Mutations in a minibinder against an acyl-CoA thioester hydrolase

The target is an acyl-CoA thioester hydrolase from Alphaproteobacteria. Its site comprises an exposed β-strand, a neighbouring helix and nearby loops.

Target sequence: MTSESEAAGFRQDDWYCLPLRIYYEDTDAGGIVYYANYLRFAERARTEMLRHAGIEQQAFRAQNGLIFAVSSCQIHYRQPARLDDRIIVKTRVEAMTAARIKMQQEIWRDGDRLTDLEVWIVCLREDGRPARVPSMVKASLELFTREGKAD

Starting 63-residue binder: MDFTIEFDIDPESRELKVSLRRGDKRSTLEYDGNLEEVVRDVDIDAEILRRIAEHIRRRLYII

Folding the sequences together gives this model.
């Protein structure tokens, strides 16, 4: 019997880590990943982090009348990924306010950081108006929240 | 490679603003499907930006 604990990704320190393989469908004719697909990988990783924390977005929407949406995204492209690469998408909550969640994401191939993202997530009612992030969501995401460092 | 793109979505109007930065060069516009001004200002391949912008446009408001 397969254990349901075999998740798509794993935790390392404060980071949720999602391993992915680059397939032909991800690349252009020259064998490098289309720039837009990094956004797709990052989106999957955020979704899987939420799932790992017990937040299933369709059920969450049905139960609470709330959705999460991206209000801003900054993406820094450093080096390309190529066909057959194994990459890891790392996701961490950098900060949470009453209404927003800031996430940091990094995409790595071995020791090379390929891409960085900063993503602001807002909580919205289905009509599009801002809503407060439920306390249970904040509590669930503490597992992946950056802890302050003593400098 | 070595550039940064920022996407800002106004929560009320749902308008998409695209900012592009490479080194000290920077350009911003409200996205209407045309990135020529931004491409010219920051010297980045227009096809790259168009593909990214169209991806965001199709998936606007999705986490």
């Amino acid at each position: 019997m397969t254990s349901e604990s075999e998740a798509a990704g794993f935790r390392q320190d404060d980071w949720y880590c999602l391993p992915l393989r680059i397939y032909y469908e991800d690349t252009d004719a020259g064998g490098i990943v289309y720039y837009a697909n990094y956004l797709r990988f990052a989106e999957r990783a955020r979704t899987e982090m939420l799932r790992h924390a017990g937040i299933e977005q369709q059920a969450f929407r049905a139960q609470n009348g709330l959705i999460f949406a991206v209000s801003s995204c900054q993406i820094h492209y450093r080096q390309p990924a190529r066909l057959d690469d194994r990459i890891i998408v790392k996701t961490r909550v950098e900060a949470m306010t009453a209404a927003r969640i800031k996430m940091q994401q990094e995409i790595w191939r071995d020791g090379d950081r390929l891409t960085d993202l900063e993503v602001w997530i807002v909580c919205l009612r289905e009509d599009g108006r801002p809503a407060r992030v439920p306390s249970m969501v904040k509590a669930s995401l503490e597992l992946f929240t950056r802890e302050g460092k003593a400098d | 490679m070595d550039f940064t793109i920022e996407f800002d979505i106004d929560p009320e109007s749902r308008e998409l603003k695209v900012s592009l930065r490479r080194g000290d060069k920077r350009s911003t516009l409200e996205y209407d499907g045309n990135l020529e001004e931004v491409v010219r200002d920051v010297d980045i391949d227009a096809e790259i930006l168009r593909r990214i912008a169209e991806h965001i446009r199709r998936r606007l408001y999705i986490i």

Initially, the binder's first strand pairs with the target's through backbone hydrogen bonds to target S71, C73, I75 and Y77. The binder's helix rests on target Y34, Y35, A36, L39 and R40. All structures and binding outcomes are computed rather than measured. Each design is made from, and compared with, the best so far, called the incumbent.

Design 1. The prediction is that F3Y+E6Y+R21P leaves binding about unchanged. Binder Y3 keeps the phenylalanine's packing against target Y35 and Y77, suggesting room for a hydroxyl, and binder Y6 still meets target Q74. The proline, in the second strand, gives up only a glancing contact with Q74. The starting design remains the incumbent.

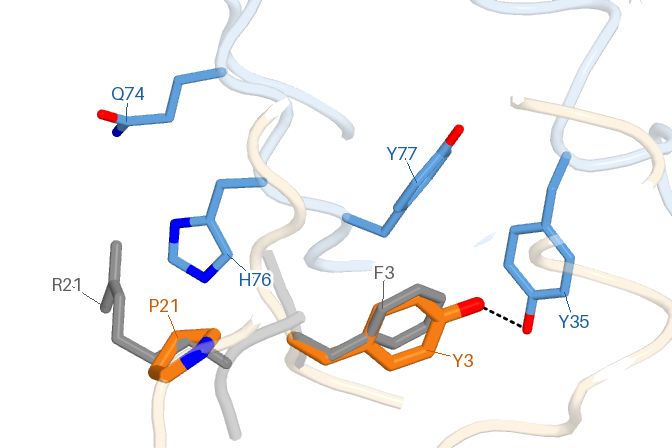
F3Y and R21P near target Y35, Q74, H76 and Y77, with old side chains gray, new ones orange and target residues blue. Throughout, dashed lines are the polar contacts of just the one model drawn; some don't hold up in repeat predictions, and the text doesn't count them.

Design 2. E6L+F7L+I48E is predicted to make the binder neither appreciably more nor less potent at binding. Both strand leucines preserve existing contacts, L6 packing against target Q74 and L7 pairing with target C73. On the binder's helix, E48 adds packing against target Y34 and a hydrogen bond to the Y35 backbone, without net benefit. The mutations are dropped.

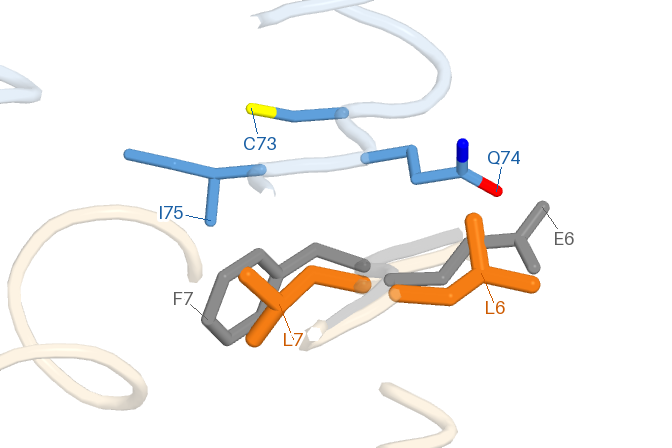
F7L and E6L beside target C73, Q74 and I75.

Design 3. With R14N+R59T, the binder is expected to bind about as tightly, so the incumbent stays. Binder position 14 has no stable contact either way. The short threonine at helix position 59 forfeits a salt bridge and only grazes target E43, suggesting that this charge pair contributes little.

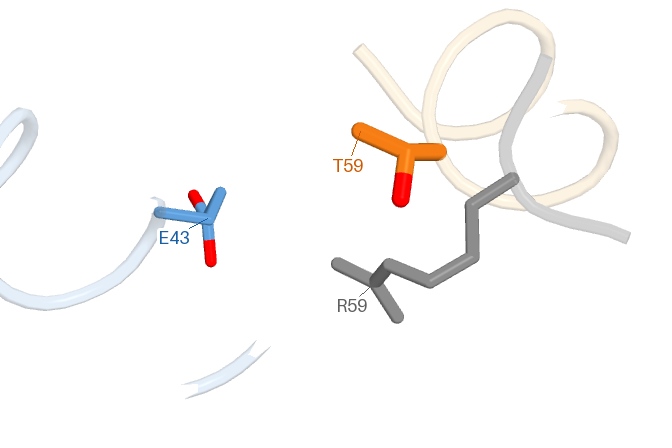
R59T with target E43.

Design 4. The model suggests that D2N+I5F+R21W leaves affinity roughly where it was. Binder N2 preserves the hydrogen bond to target H76, which apparently needs no negative charge. Binder F5 adds packing against target I75, and W21 settles against target Q74, but these larger side chains do not displace the incumbent.

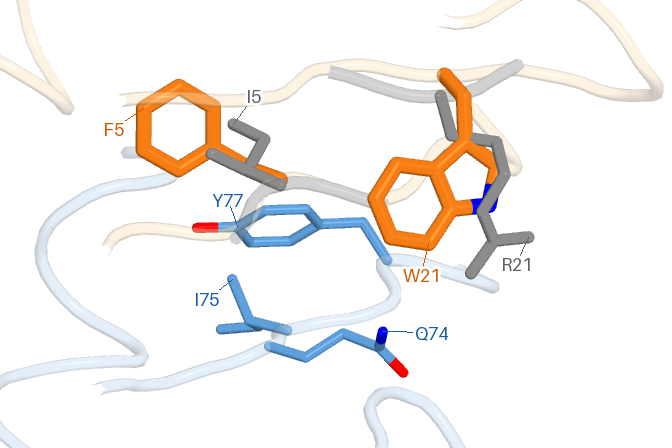
I5F and R21W near target Q74, I75 and Y77.

Design 5. F3L+H55Y+I63V has little predicted effect on binding and is set aside. Binder L3 still meets target Y35 and Y77, so a ring seems optional there. On the helix, binder Y55 adds a hydrogen bond to target E43. Terminal V63 keeps the isoleucine's hydrophobic partners, reaches target R46 and bonds through its backbone to target Q57.

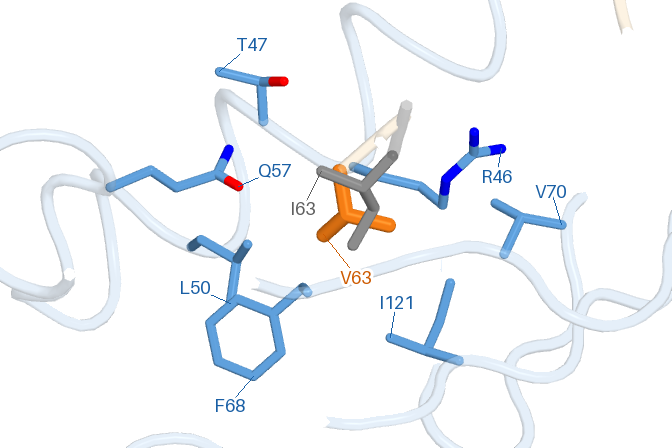
I63V among target R46, L50, Q57, F68 and I121.

Design 6. M1K+I63L leaves the binder about equally potent in modelled binding, and neither mutation is kept. Binder L63 retains packing against target L50, F68 and I121. Lysine loses the N-terminal methionine's contacts with target Y35 and Y77 through P80, which suggests that this broad contact is dispensable.

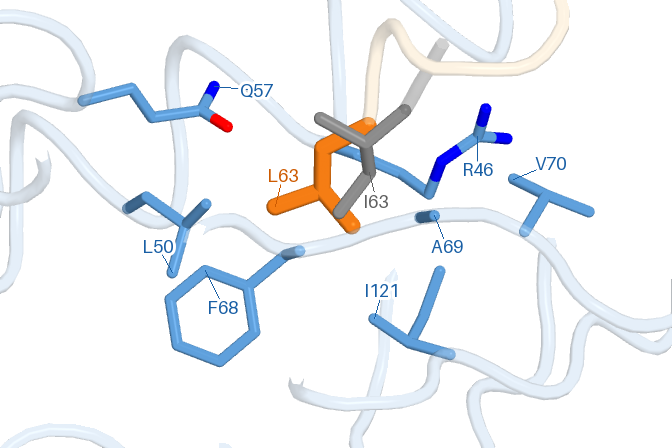
I63L near target L50, F68 and I121.

Design 7. With I9V+I63V, binding is expected to be about as tight, and the incumbent stands. Binder V9 preserves both pairing and packing with target S71. Unlike in design 5, binder V63 finds no lasting contact, so the C-terminus may be only loosely placed.

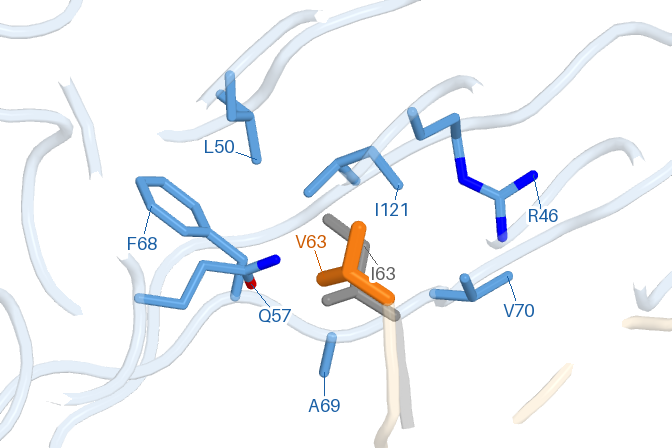
I63V with target R46, L50, F68 and I121.

Design 8. The model suggests that T4V+I5V+R51E raises affinity, and this design becomes the incumbent. Binder V4 extends its packing from target Q74 to H76, while V5 maintains pairing with target I75. On the helix, binder E51 touches target A36 as well as Y34. Valine suits a β-strand, and glutamate may suit the backbone amides at the start of the target helix, but no single mutation can be credited.

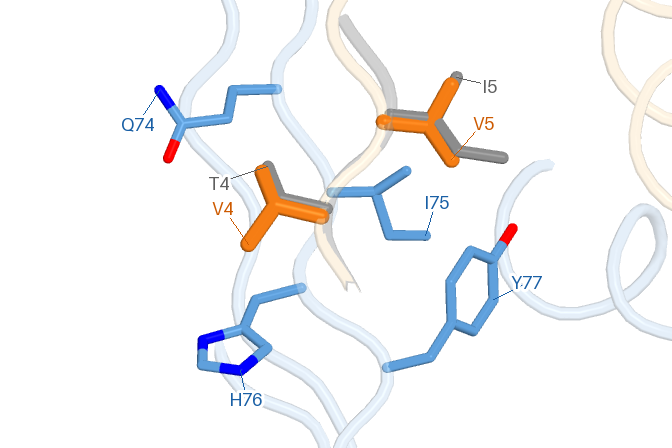
I5V and T4V alongside target Q74, I75, H76 and Y77.

Design 9. The prediction is that I48F+Y61K weakens binding, so it is discarded. Binder F48 lies against target Y35, as isoleucine does, while K61 in the tail loses the tyrosine's contact with target I67. Either an awkward fit of the larger ring or the lost hydrophobic contact could be responsible.

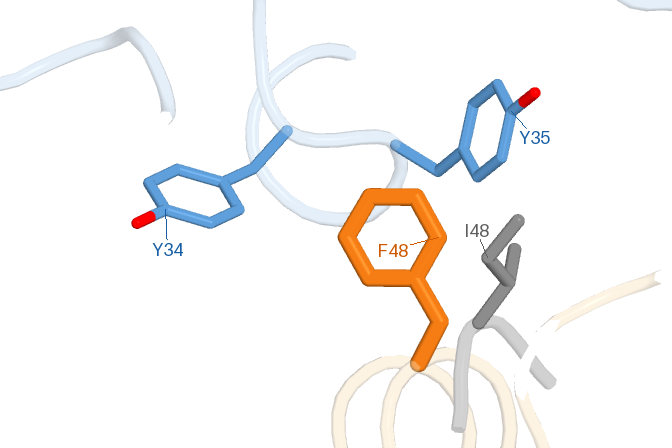
I48F beside target Y34 and Y35.

Design 10. F7N+E51V+R58G is predicted to render the binder far less potent at binding and is rejected. No reliable pose emerges, so its contacts cannot be read. In the incumbent, F7 pairs with target C73, E51 meets target Y34 and A36, and R58 lies near the like-charged target R40. Asparagine may destabilize the strand and glycine the helix, while valine removes a possibly useful carboxylate.

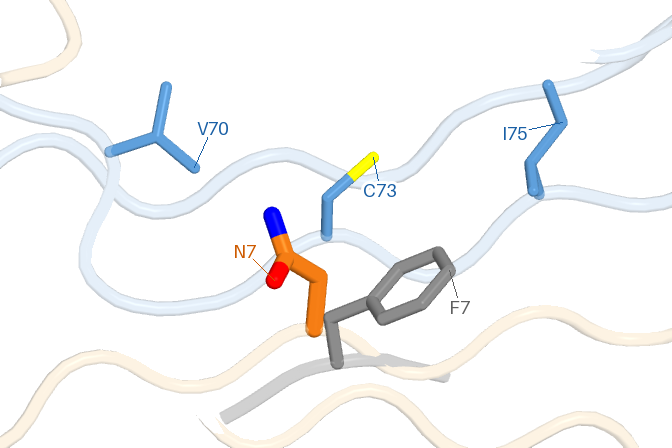
F7N with target V70, C73 and I75.

Design 11. With I56M+I63F, the binder is expected to bind about as tightly. The longer methionine reaches from the binder's helix to target C73 as well as L39. Binder F63 gains target Q57 and a backbone hydrogen bond with F68, but leaves target L50, A69 and V70. Gains and losses may cancel, and the incumbent stays.

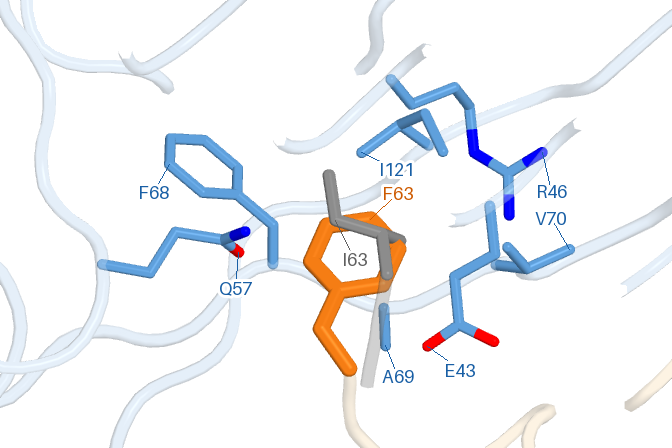
I63F among target Q57, F68, A69, V70 and I121.

Design 12. The model suggests that E6R+P11Y leaves affinity higher than before, and both mutations join the incumbent. Proline in the binder's loop only brushes target L124 and G128, whereas tyrosine packs against target A69, V70 and L124 and hydrogen-bonds to the V70 backbone. A ring with a polar tip plausibly suits this patch. Binder R6 also adds a hydrogen bond to target S72 while retaining Q74, so either mutation may contribute.

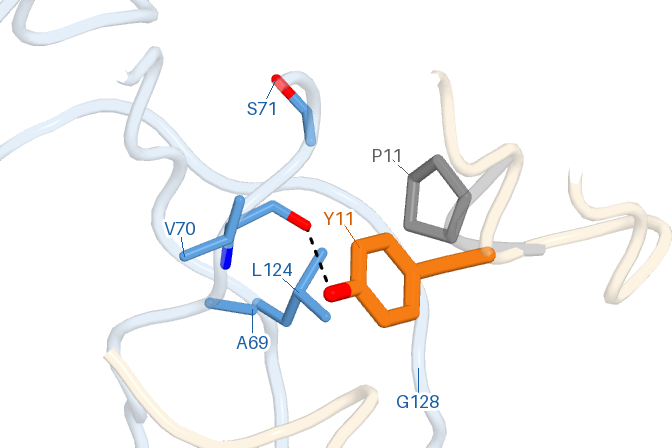
P11Y near target A69, V70, L124 and G128.

Design 13. E12D+Y61E is predicted to leave binding essentially unchanged and is not retained. The shorter binder D12 nearly loses target P130, and E61 gives up the tyrosine's packing against target I67 and L124. Tolerating this loss hints that design 9 suffers from F48, or from lysine specifically at position 61.

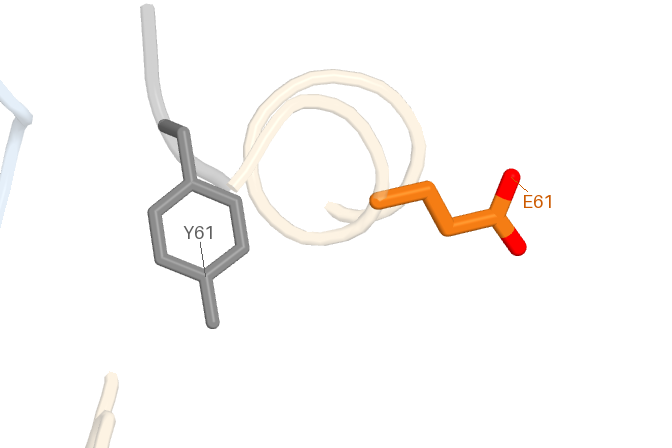
Y61E, with the old binder laid onto the new pose and no target residue close enough to draw.

Design 14. I9V+E12A+H55Y makes little difference to predicted binding potency, leaving the incumbent in place. Binder V9 holds target S71, while A12 releases target P130. Binder Y55 keeps the histidine's packing but exchanges a hydrogen bond to target R40 for one to E43. As in design 5, that bond brings no evident advantage.

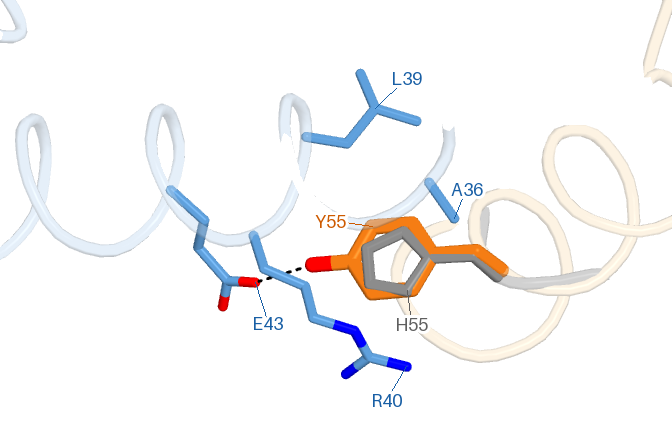
H55Y beside target A36, L39, R40 and E43.

Design 15. With F7E+I9P, the binder is expected to bind far less tightly, and the pair is discarded. The variant cannot be placed with confidence. Incumbent F7 and I9 pair with the backbones of target C73 and S71. Proline lacks an amide hydrogen and probably disrupts this pairing, while glutamate puts a charge where a hydrophobic side chain may be needed.

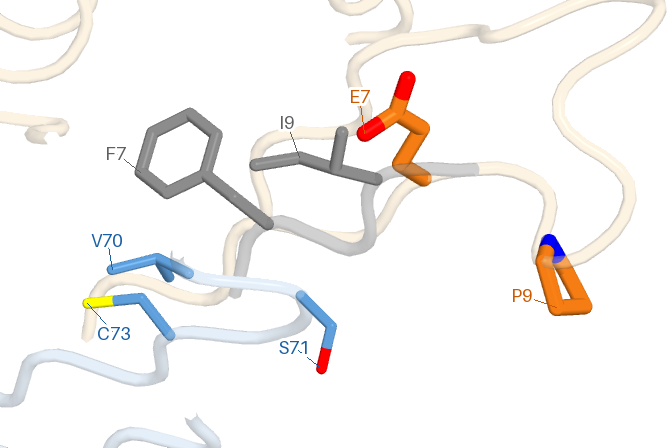
F7E and I9P laid onto the earlier design's pose, near target V70, S71 and C73.

Design 16. The model suggests that E12T+I56M leaves affinity near its previous level, so neither is kept. Binder T12 loses target P130, and M56 simply replaces isoleucine against target L39. Binder M1 also slips from target Y77, R78 and Q79, again implying that these peripheral contacts matter little.

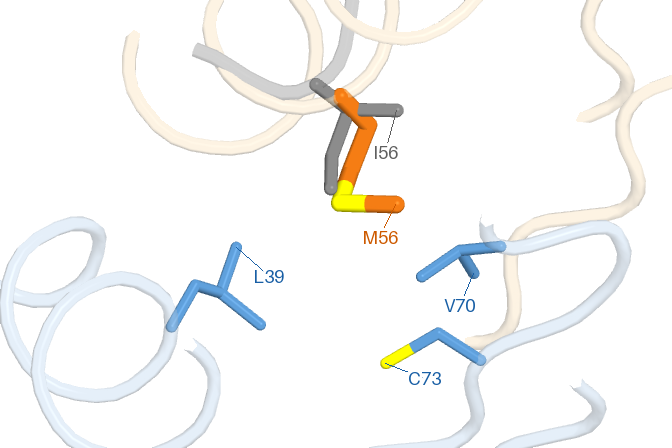
I56M with target L39, V70 and C73.

Design 17. The prediction is that R6H+R59H greatly strengthens binding, making this the incumbent. Binder H6 trades contacts with target S72 and Q74 for a hydrogen bond to the C73 backbone. Binder H59 loses the salt bridge to target E43 and only skims R40. Elsewhere, binder V5, F7 and E51 gain packing against target I75, L39 and Y35, respectively, and binder R58 no longer lies close to target R40. Closer seating with less repulsion may explain the gain, though the mutations' shares are unresolved.

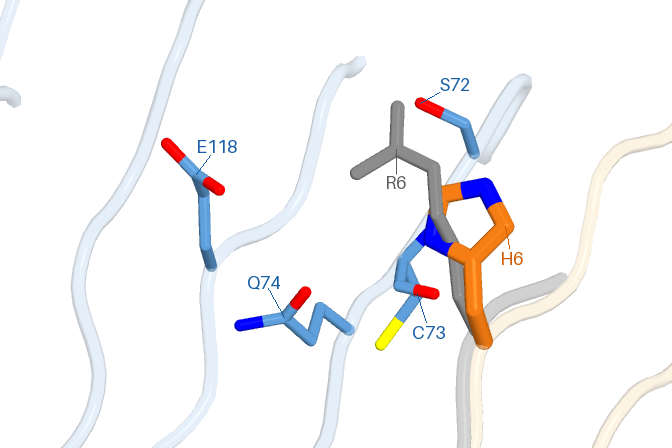
R6H near target S72, C73, Q74 and E118.

Design 17 is the best overall, with far stronger predicted binding than the start and a confidently modelled interface. Relative to the start, it carries T4V+I5V+E6H+P11Y+R51E+R59H.

Final sequence: MDFVVHFDIDYESRELKVSLRRGDKRSTLEYDGNLEEVVRDVDIDAEILREIAEHIRRHLYII

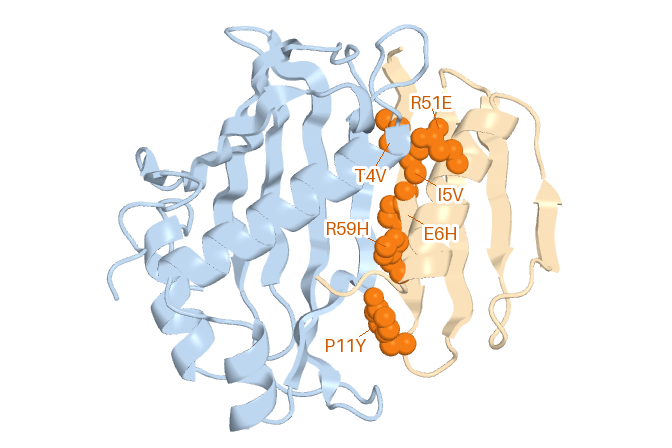
The final complex, with the target pale blue, the binder pale orange and side chains that differ from the start as orange spheres.

The predictions favor a binder strand paired with target S71 through Y77. They favor a bulky hydrophobic side chain at binder position 3 against target Y35 and Y77, valines at 4 and 5, histidine at 6, phenylalanine or leucine at 7, and isoleucine or valine at 9. A tyrosine at loop position 11 extends the interface onto target A69, V70 and L124.

On the binder's helix, they favor isoleucines at 48 and 52 against target Y35, glutamate at 51 bonding to the backbone of target Y35 and A36, and histidine or tyrosine at 55 over target L39. Position 59 appears to need no salt bridge, and extra contacts at the C-terminus bring little. They disfavor asparagine or glutamate at binder position 7, proline in the pairing strand, and possibly glycine in the helix or phenylalanine at 48. Each preference is an inference, since no mutation is tested alone.